Our target is the bacterial glutathione S-transferase GST-6.0: MSITLHHVPFSRSFRVLWLLEELGLSAQIVMHSIRAGTMRQPDMRALSPAGRVPALEIDGMCLFESGAIVEYLAETHPEAGLAALPGTPDRARYLQMVHFAETQASLLEQLNMSHVFLRDPAQASPTVIKLTTMRLHATLGALESLLGDQEFLLAQGFSAADIMMGFNLFAAPYYVDLAEFPKLCAYRDRIAARPAYVAARAKDGEQEFYTQDFYPVPEGA

Our starting binder is a nanobody, numbered sequentially along its chain: QVQLQESGGGLVQAGGSLRLSCAASGRIRSIYAMGWYRQAPGKEREFVATIGVSGRTYYADSVKGRFTISRDNAKNTVYLQMNSLKPEDTAVYYCAATLNFQVLTGIRESDYKYWGQGTQVTVSS

Computed backbone of the complex, before any changes:
Amino acid sequence: MSITLHHVPFSRSFRVLWLLEELGLSAQIVMHSIRAGTMRQPDMRALSPAGRVPALEIDGMCLFESGAIVEYLAETHPEAGLAALPGTPDRARYLQMVHFAETQASLLEQLNMSHVFLRDPAQASPTVIKLTTMRLHATLGALESLLGDQEFLLAQGFSAADIMMGFNLFAAPYYVDLAEFPKLCAYRDRIAARPAYVAARAKDGEQEFYTQDFYPVPEGA
Amino acid sequence: QVQLQESGGGLVQAGGSLRLSCAASGRIRSIYAMGWYRQAPGKEREFVATIGVSGRTYYADSVKGRFTISRDNAKNTVYLQMNSLKPEDTAVYYCAATLNFQVLTGIRESDYKYWGQGTQVTVSS
Repeated sequence: MSITLHHVPFSRSFRVLWLLEELGLSAQIVMHSIRAGTMRQPDMRALSPAGRVPALEIDGMCLFESGAIVEYLAETHPEAGLAALPGTPDRARYLQMVHFAETQASLLEQLNMSHVFLRDPAQASPTVIKLTTMRLHATLGALESLLGDQEFLLAQGFSAADIMMGFNLFAAPYYVDLAEFPKLCAYRDRIAARPAYVAARAKDGEQEFYTQDFYPVPEGA
Repeated sequence: QVQLQESGGGLVQAGGSLRLSCAASGRIRSIYAMGWYRQAPGKEREFVATIGVSGRTYYADSVKGRFTISRDNAKNTVYLQMNSLKPEDTAVYYCAATLNFQVLTGIRESDYKYWGQGTQVTVSS
């Protein structure tokens, strides 16, 4: 089986890079650069119409949307036990957490746009940054409560829901001090200690966009 | 910037115990990881122990079971309880800290941006 992942370091495509390690699947990794515009090239647009990563070439097809890719791989490799299949006790929560992770990741992307990707940083809206950061912070509070005292998001144990959310907890500390959420800090450390996560981080590559360890809400916002 | 101040070093007989402290100060977000390194005369600095903001710890094999790292988040202080000390533990012990949540384990010396001045630990035979 030939697998190719189109990947940008430190982006949502890390979810797929990590899942491939959890499944023990080998893949060719094609590195893309937001700054170099490689995702706007015609051959990439043929695979990913909006020019975004991840894009996964597998079994003669190409899939985009990290959530769709993660669910597809988890369901087509059921021996790994990473999906909550229809009819199982965790199914509803699994769907909720996968989609909630994408809602939260969209807030992270908006903050990336405002803090990192503007050609002229003075064009950022302090008000929009403040409101987006408050919404992100609220989703982290909600996640802290939903996790509670559980080791992972599902009662069944580690799952693709944790993979979806794990990227968000990797990225969120750029914008919110995660120490405000001690259960999320412990959870992030648990998932980061997994051998597959460690292996995926080693393959992630050098990121090109963060210049600070933390991006505060501008004063006066 | 973060400033680190070690204390608690000294002279102790083999088999004895010491407790090192390292207090962090300055205008900071939460410190992701704090750790201890040591350097004996004529040797390279080596990893001893690290603790993350969630309390997760890593230890060098040479100190497992004898040393315990802990932290007090309210005081921004890390401690190293050193029991069953051996002459081989004689070294200058350095505290280190990072604010970078992207550091995986905090074991590598390059993971740490901020360093203390060091405190001498001498274990006599």

Every structure we discuss is a computed model, and every binding outcome is a prediction rather than a measurement.

## Mutant 1: S54M+F101Q

We begin with S54M+F101Q. The binder's S54, in CDR2, rests against target C185 and A186 and hydrogen-bonds to D189. Its F101, in CDR3, lies against target P173, L178 and R188, with a backbone hydrogen bond to R188.

Set against the starting design, our incumbent, this mutant is predicted to bind far more weakly. It has no reliable placement on the target, and either mutation could be responsible.

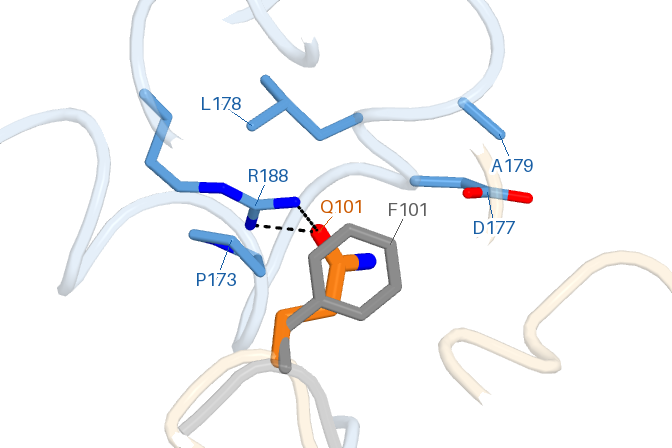
F101Q beside target P173, L178 and R188, with the old side chain gray, the new one orange and target residues blue. These views use one predicted model apiece and draw its polar contacts as dashes; some don't hold up in repeat predictions, and the text doesn't count them.

## Mutant 2: F101V

Now take F101V alone, removing the ring that meets target P173, L178 and R188. The change is predicted to hurt binding badly. No dependable pose emerges, but a plausible reading is that short, branched valine neither covers this patch nor offers a side-chain hydrogen bond in exchange.

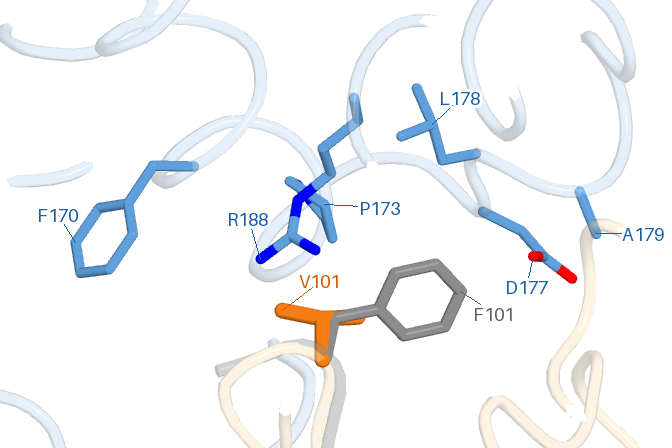
F101V among target P173, L178, A179 and R188.

## Mutant 3: R56E

R56E reverses the charge of a CDR2 residue that only grazes target D189 and A193. Relative to the incumbent, computed binding deteriorates sharply. The complex is too uncertain to give us contacts, though we can suspect repulsion between the new glutamate and the target's D189.

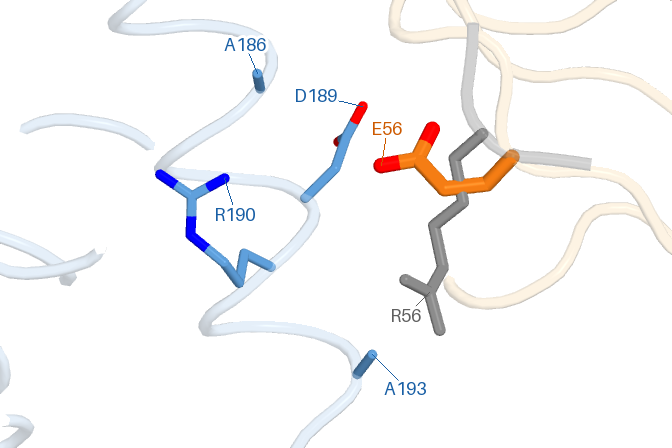
R56E near target A186, D189, R190 and A193.

## Mutant 4: R56A+Q102Y

R56A+Q102Y trims that same arginine and replaces a CDR3 glutamine, which lies against target F170 and Y174 and hydrogen-bonds to the F170 backbone. Versus the incumbent, the prediction is far weaker binding, with no trustworthy pose. Tyrosine may be unable to reproduce glutamine's hydrogen bond, but we cannot separate that from the loss of the arginine.

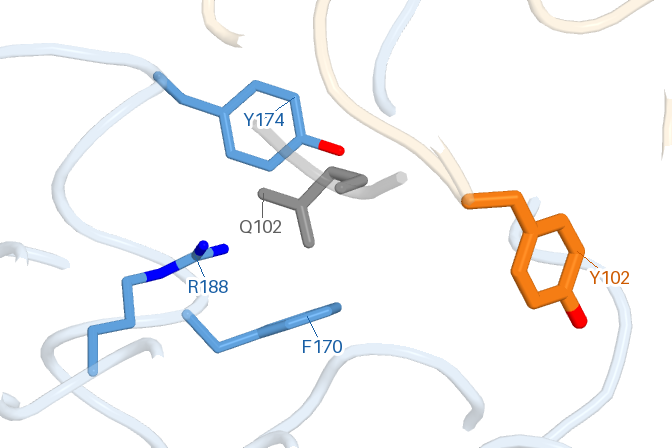
Q102Y overlaid on the incumbent's pose, with target F170, Y174 and R188.

## Mutant 5: S54I

S54I exchanges the small hydroxyl beside target C185, A186 and D189 for a branched hydrocarbon. Introduced into this binder, it is a large setback for predicted binding. The binder's position becomes uncertain. Isoleucine cannot make serine's side-chain hydrogen bond to D189, and it probably crowds the target helix as well.

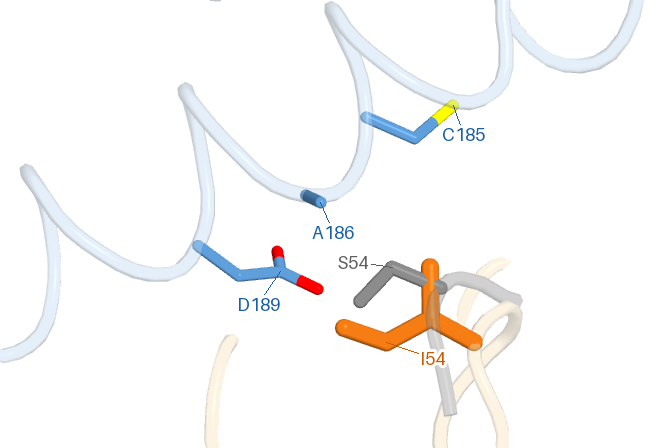
S54I facing target C185, A186 and D189.

## Mutant 6: S30F+Y58Q

Consider S30F+Y58Q. In CDR1, S30 hydrogen-bonds to target D177 through both backbone and side chain, while Y58, in CDR2, has no lasting contact. This pair is expected to worsen binding greatly, and it yields no convincing complex. Losing the hydroxyl that holds D177 is the natural suspect, although Y58Q may contribute.

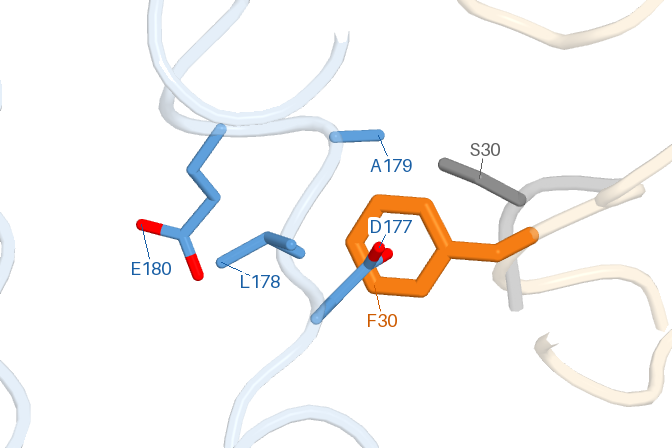
S30F overlaid on the incumbent's pose, beside target D177, L178, A179 and E180.

## Mutant 7: R29K+N100M

R29K+N100M alters two contacts with one target loop: R29, in CDR1, leans on F214, and N100, in CDR3, on D213. Set against the incumbent, the mutant's modelled binding is far inferior. Its pose is unresolved. Lysine lacks arginine's flat guanidinium group, and methionine is a less polar neighbour for aspartate; either difference might matter.

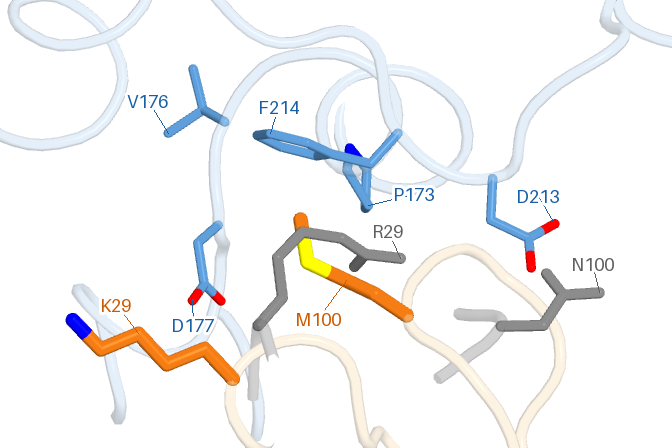
R29K+N100M overlaid on the incumbent's pose, near target D177, D213 and F214.

## Mutant 8: F101N

F101N puts a small amide in place of the ring that touches target P173, L178 and R188. The change helps predicted binding, and this mutant becomes the incumbent.

N101 keeps the backbone hydrogen bond to target R188, sits against P173 and Y174, and adds a hydrogen bond to the D213 backbone. Elsewhere, binder L104 gains contact with target F170 as Q102 stops packing there. The binder also loses Y32's bond to target D189 and N100's packing against D213. The new polar contact may help outweigh those losses.

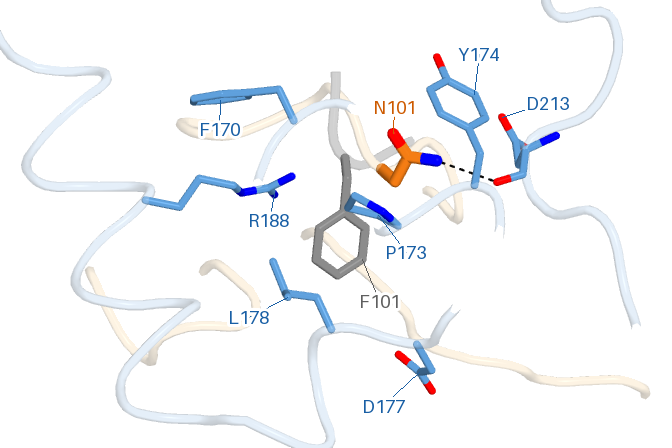
F101N among target P173, Y174, R188 and D213.

## Mutant 9: R56L+I107T

With N101 in place, we try R56L+I107T. R56 brushes target D189 and A193, and I107, in CDR3, makes no consistent contact. Relative to the incumbent, predicted binding improves, so both mutations carry forward.

L56 now packs against target D189, while T107 still has no steady partner. Leucine may fit this helix surface better, though we cannot divide the credit. Evidently a positive charge is not required at position 56.

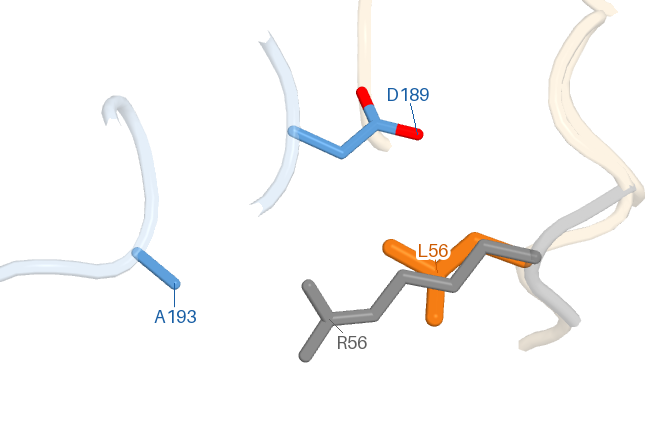
R56L beside target D189 and A193.

## Mutant 10: Q102H

Next comes Q102H. In the incumbent, this glutamine touches target F10 and Y174 and hydrogen-bonds to the F170 backbone. Histidine versus glutamine: far weaker computed binding. We get no credible pose, but the rigid ring probably cannot put a hydrogen-bond donor where the flexible amide does.

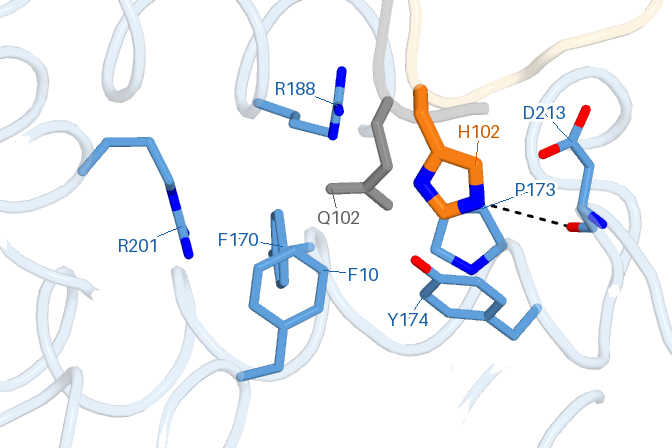
Q102H near target F10, F170, Y174 and R201.

## Mutant 11: N100W+N101E

N100W+N101E changes two CDR3 neighbours. N100 now only skims target D213, whereas N101 contacts P173 and Y174 and bonds to R188 and the D213 backbone. Introduced together, the mutations are a major setback for predicted binding, leaving no settled placement. Glutamate cannot donate a hydrogen bond as asparagine can, and tryptophan may be too bulky at position 100; either could explain it.

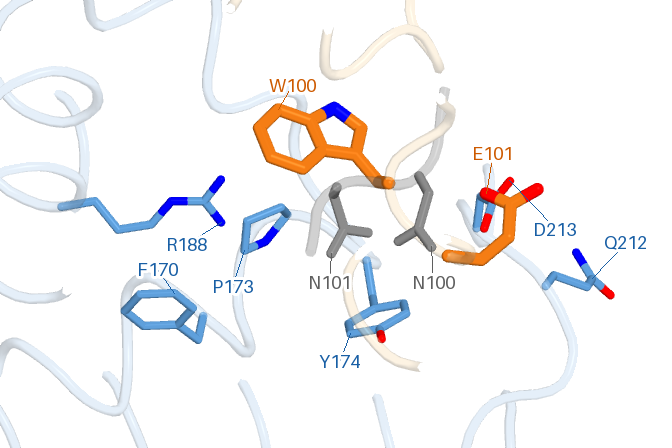
N100W+N101E overlaid on the incumbent's pose, with target P173, Y174, R188 and D213.

## Mutant 12: G52P+N101W

Consider G52P+N101W. G52, in CDR2, has no stable target contact, and N101 sits by target P173 and Y174, bonded to R188 and D213. The pair is expected to improve binding, and it gives us a new incumbent.

W101 spreads across target P173, L178, A179, C185 and R188, keeping the backbone bond to R188, while P52 just grazes D189. Binder S30 gains a backbone bond to target D177, and S54 now packs against D189. Binder Y32 trades its bonds to target D177 and L178 for one to D189, and V53 loses contact with A179.

Broad coverage by the indole ring is a likely explanation, but proline could also help by stiffening CDR2.

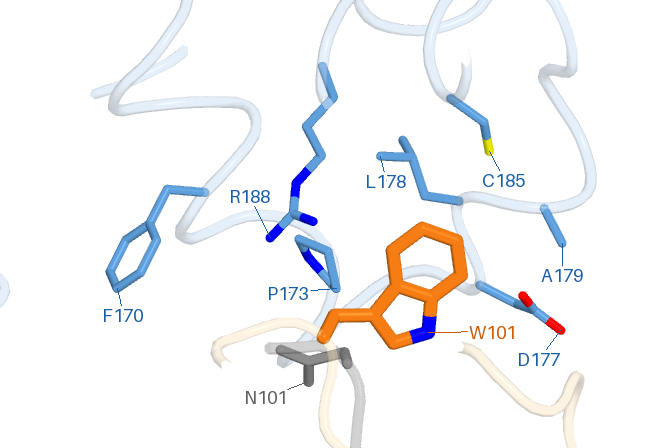
N101W among target P173, L178, A179, C185 and R188.

## Mutant 13: L99V+Q102N

L99V+Q102N shortens two CDR3 side chains. L99 scarcely reaches target D213. Q102 nestles against target F10, F170 and Y174, bonds to the F170 backbone, and uses its own backbone to bond to R201.

Set against the incumbent, the mutant is far inferior in predicted binding. No reliable complex forms in the model. Asparagine may fall short of F170, although the valine could share the blame.

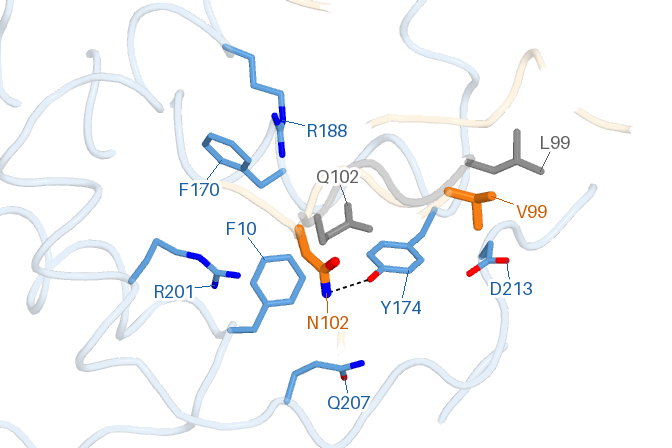
L99V+Q102N with target F10, F170, Y174, R201 and D213.

## Mutant 14: S54L+N100R

In S54L+N100R, we replace the serine that touches target C185 and hydrogen-bonds to D189, along with the asparagine that brushes D213. The change hurts modelled binding severely, and the pose is in doubt. The result echoes S54I, suggesting that position 54 needs a small polar group, but the arginine's effect is not isolated.

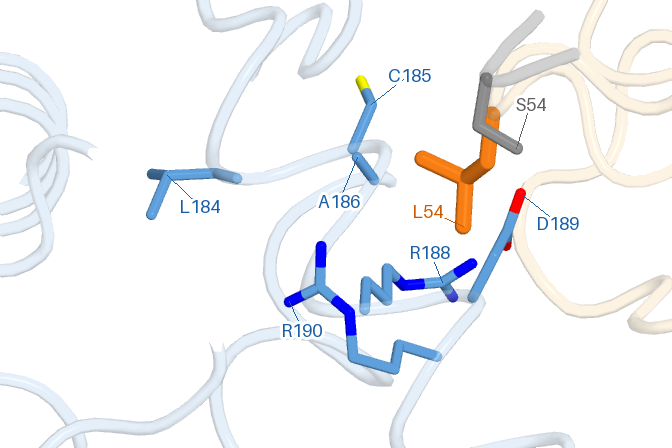
S54L overlaid on the incumbent's pose, facing target C185, A186 and D189.

## Mutant 15: W101Q

W101Q removes the indole that covers target P173, L178, A179, C185 and R188. Relative to the incumbent, predicted binding deteriorates steeply.

Here we do have contacts to read. Q101 touches target P173, D177 and L178, keeps the backbone bond to R188, and adds hydrogen bonds to D177 and the L178 backbone. Binder Y32, V53 and S54 pick up target R188, A179 and A186, respectively. However, binder Q102 loses its packing against target F10 and F170, as does S54 against D189. Extra hydrogen bonds apparently do not repay the lost packing.

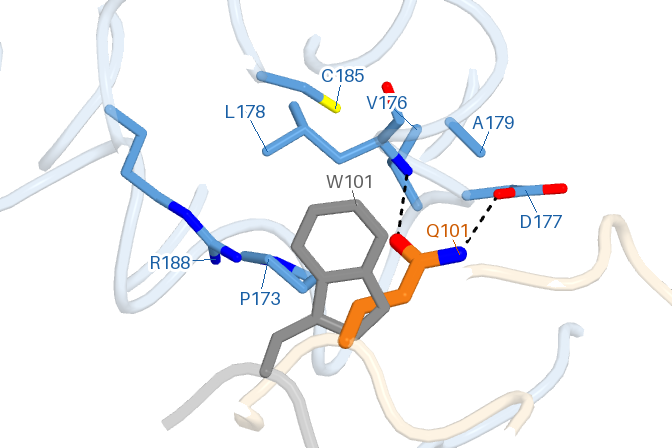
W101Q among target P173, D177, L178, C185 and R188.

## Mutant 16: W101E

W101E puts an acid in place of that same broadly packed ring. Versus the incumbent, computed binding is far weaker, with no well-defined pose. Glutamate probably gives up nonpolar coverage while bringing negative charge near target D177, and nearby R188 does not appear to compensate.

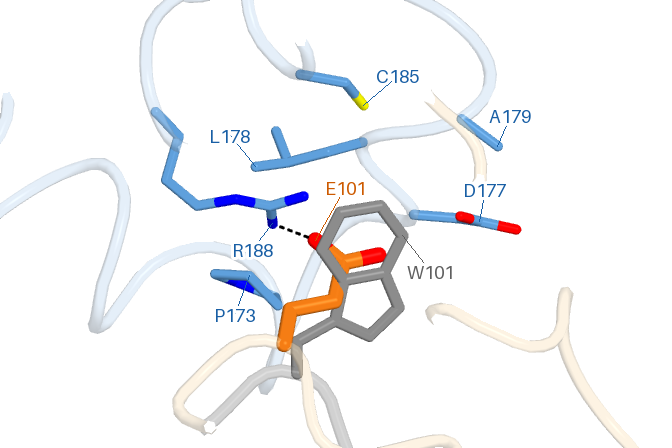
W101E near target P173, D177, L178 and R188.

## What this target wants

Our best design is mutant 12, which carries G52P+R56L+F101W+I107T relative to the start. It has a confidently modelled interface and is predicted to bind far better than the starting nanobody.

Here is its sequence: QVQLQESGGGLVQAGGSLRLSCAASGRIRSIYAMGWYRQAPGKEREFVATIPVSGLTYYADSVKGRFTISRDNAKNTVYLQMNSLKPEDTAVYYCAATLNWQVLTGTRESDYKYWGQGTQVTVSS

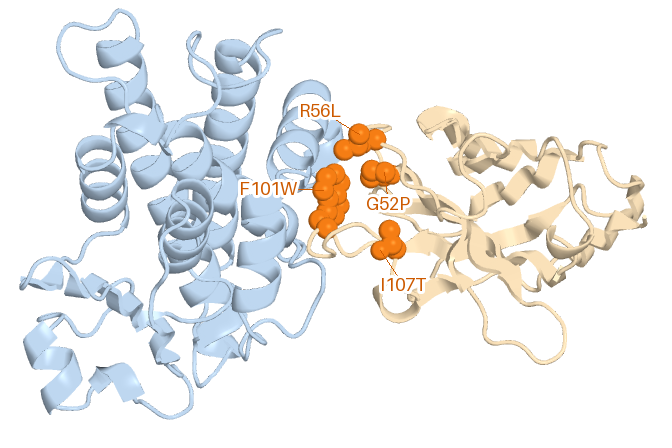
The final complex, with the target pale blue, the binder pale orange and side chains that differ from the start as orange spheres.

So what do the predictions favor? In CDR3, they favor tryptophan at binder position 101, covering the target patch around P173, L178 and C185 while its backbone bonds to R188. Size alone is not the rule: asparagine, with its bond to target D213, outranks phenylalanine. At 102 they favor glutamine, whose length and amide seem suited to reaching the target's F170 backbone. Binder L104 supplies further packing against target Y197, V198 and R201, though we see no alternatives tried there.

Facing the target's aspartates, the predictions favor hydroxyls: binder S30 for D177, and Y32 and S54 for D189. Around them, binder R29 rests on target F214, V53 on C185 and L56 on D189. P52, L56 and T107 each arrive with another mutation, so their individual value remains open.

As for what to avoid, the single mutations argue against glutamate at 56, isoleucine at 54, histidine at 102, and valine, glutamine or glutamate at 101. The paired mutations add more tentative warnings against bulky side chains at 30, 54 and 100, and against shortening or enlarging the glutamine at 102.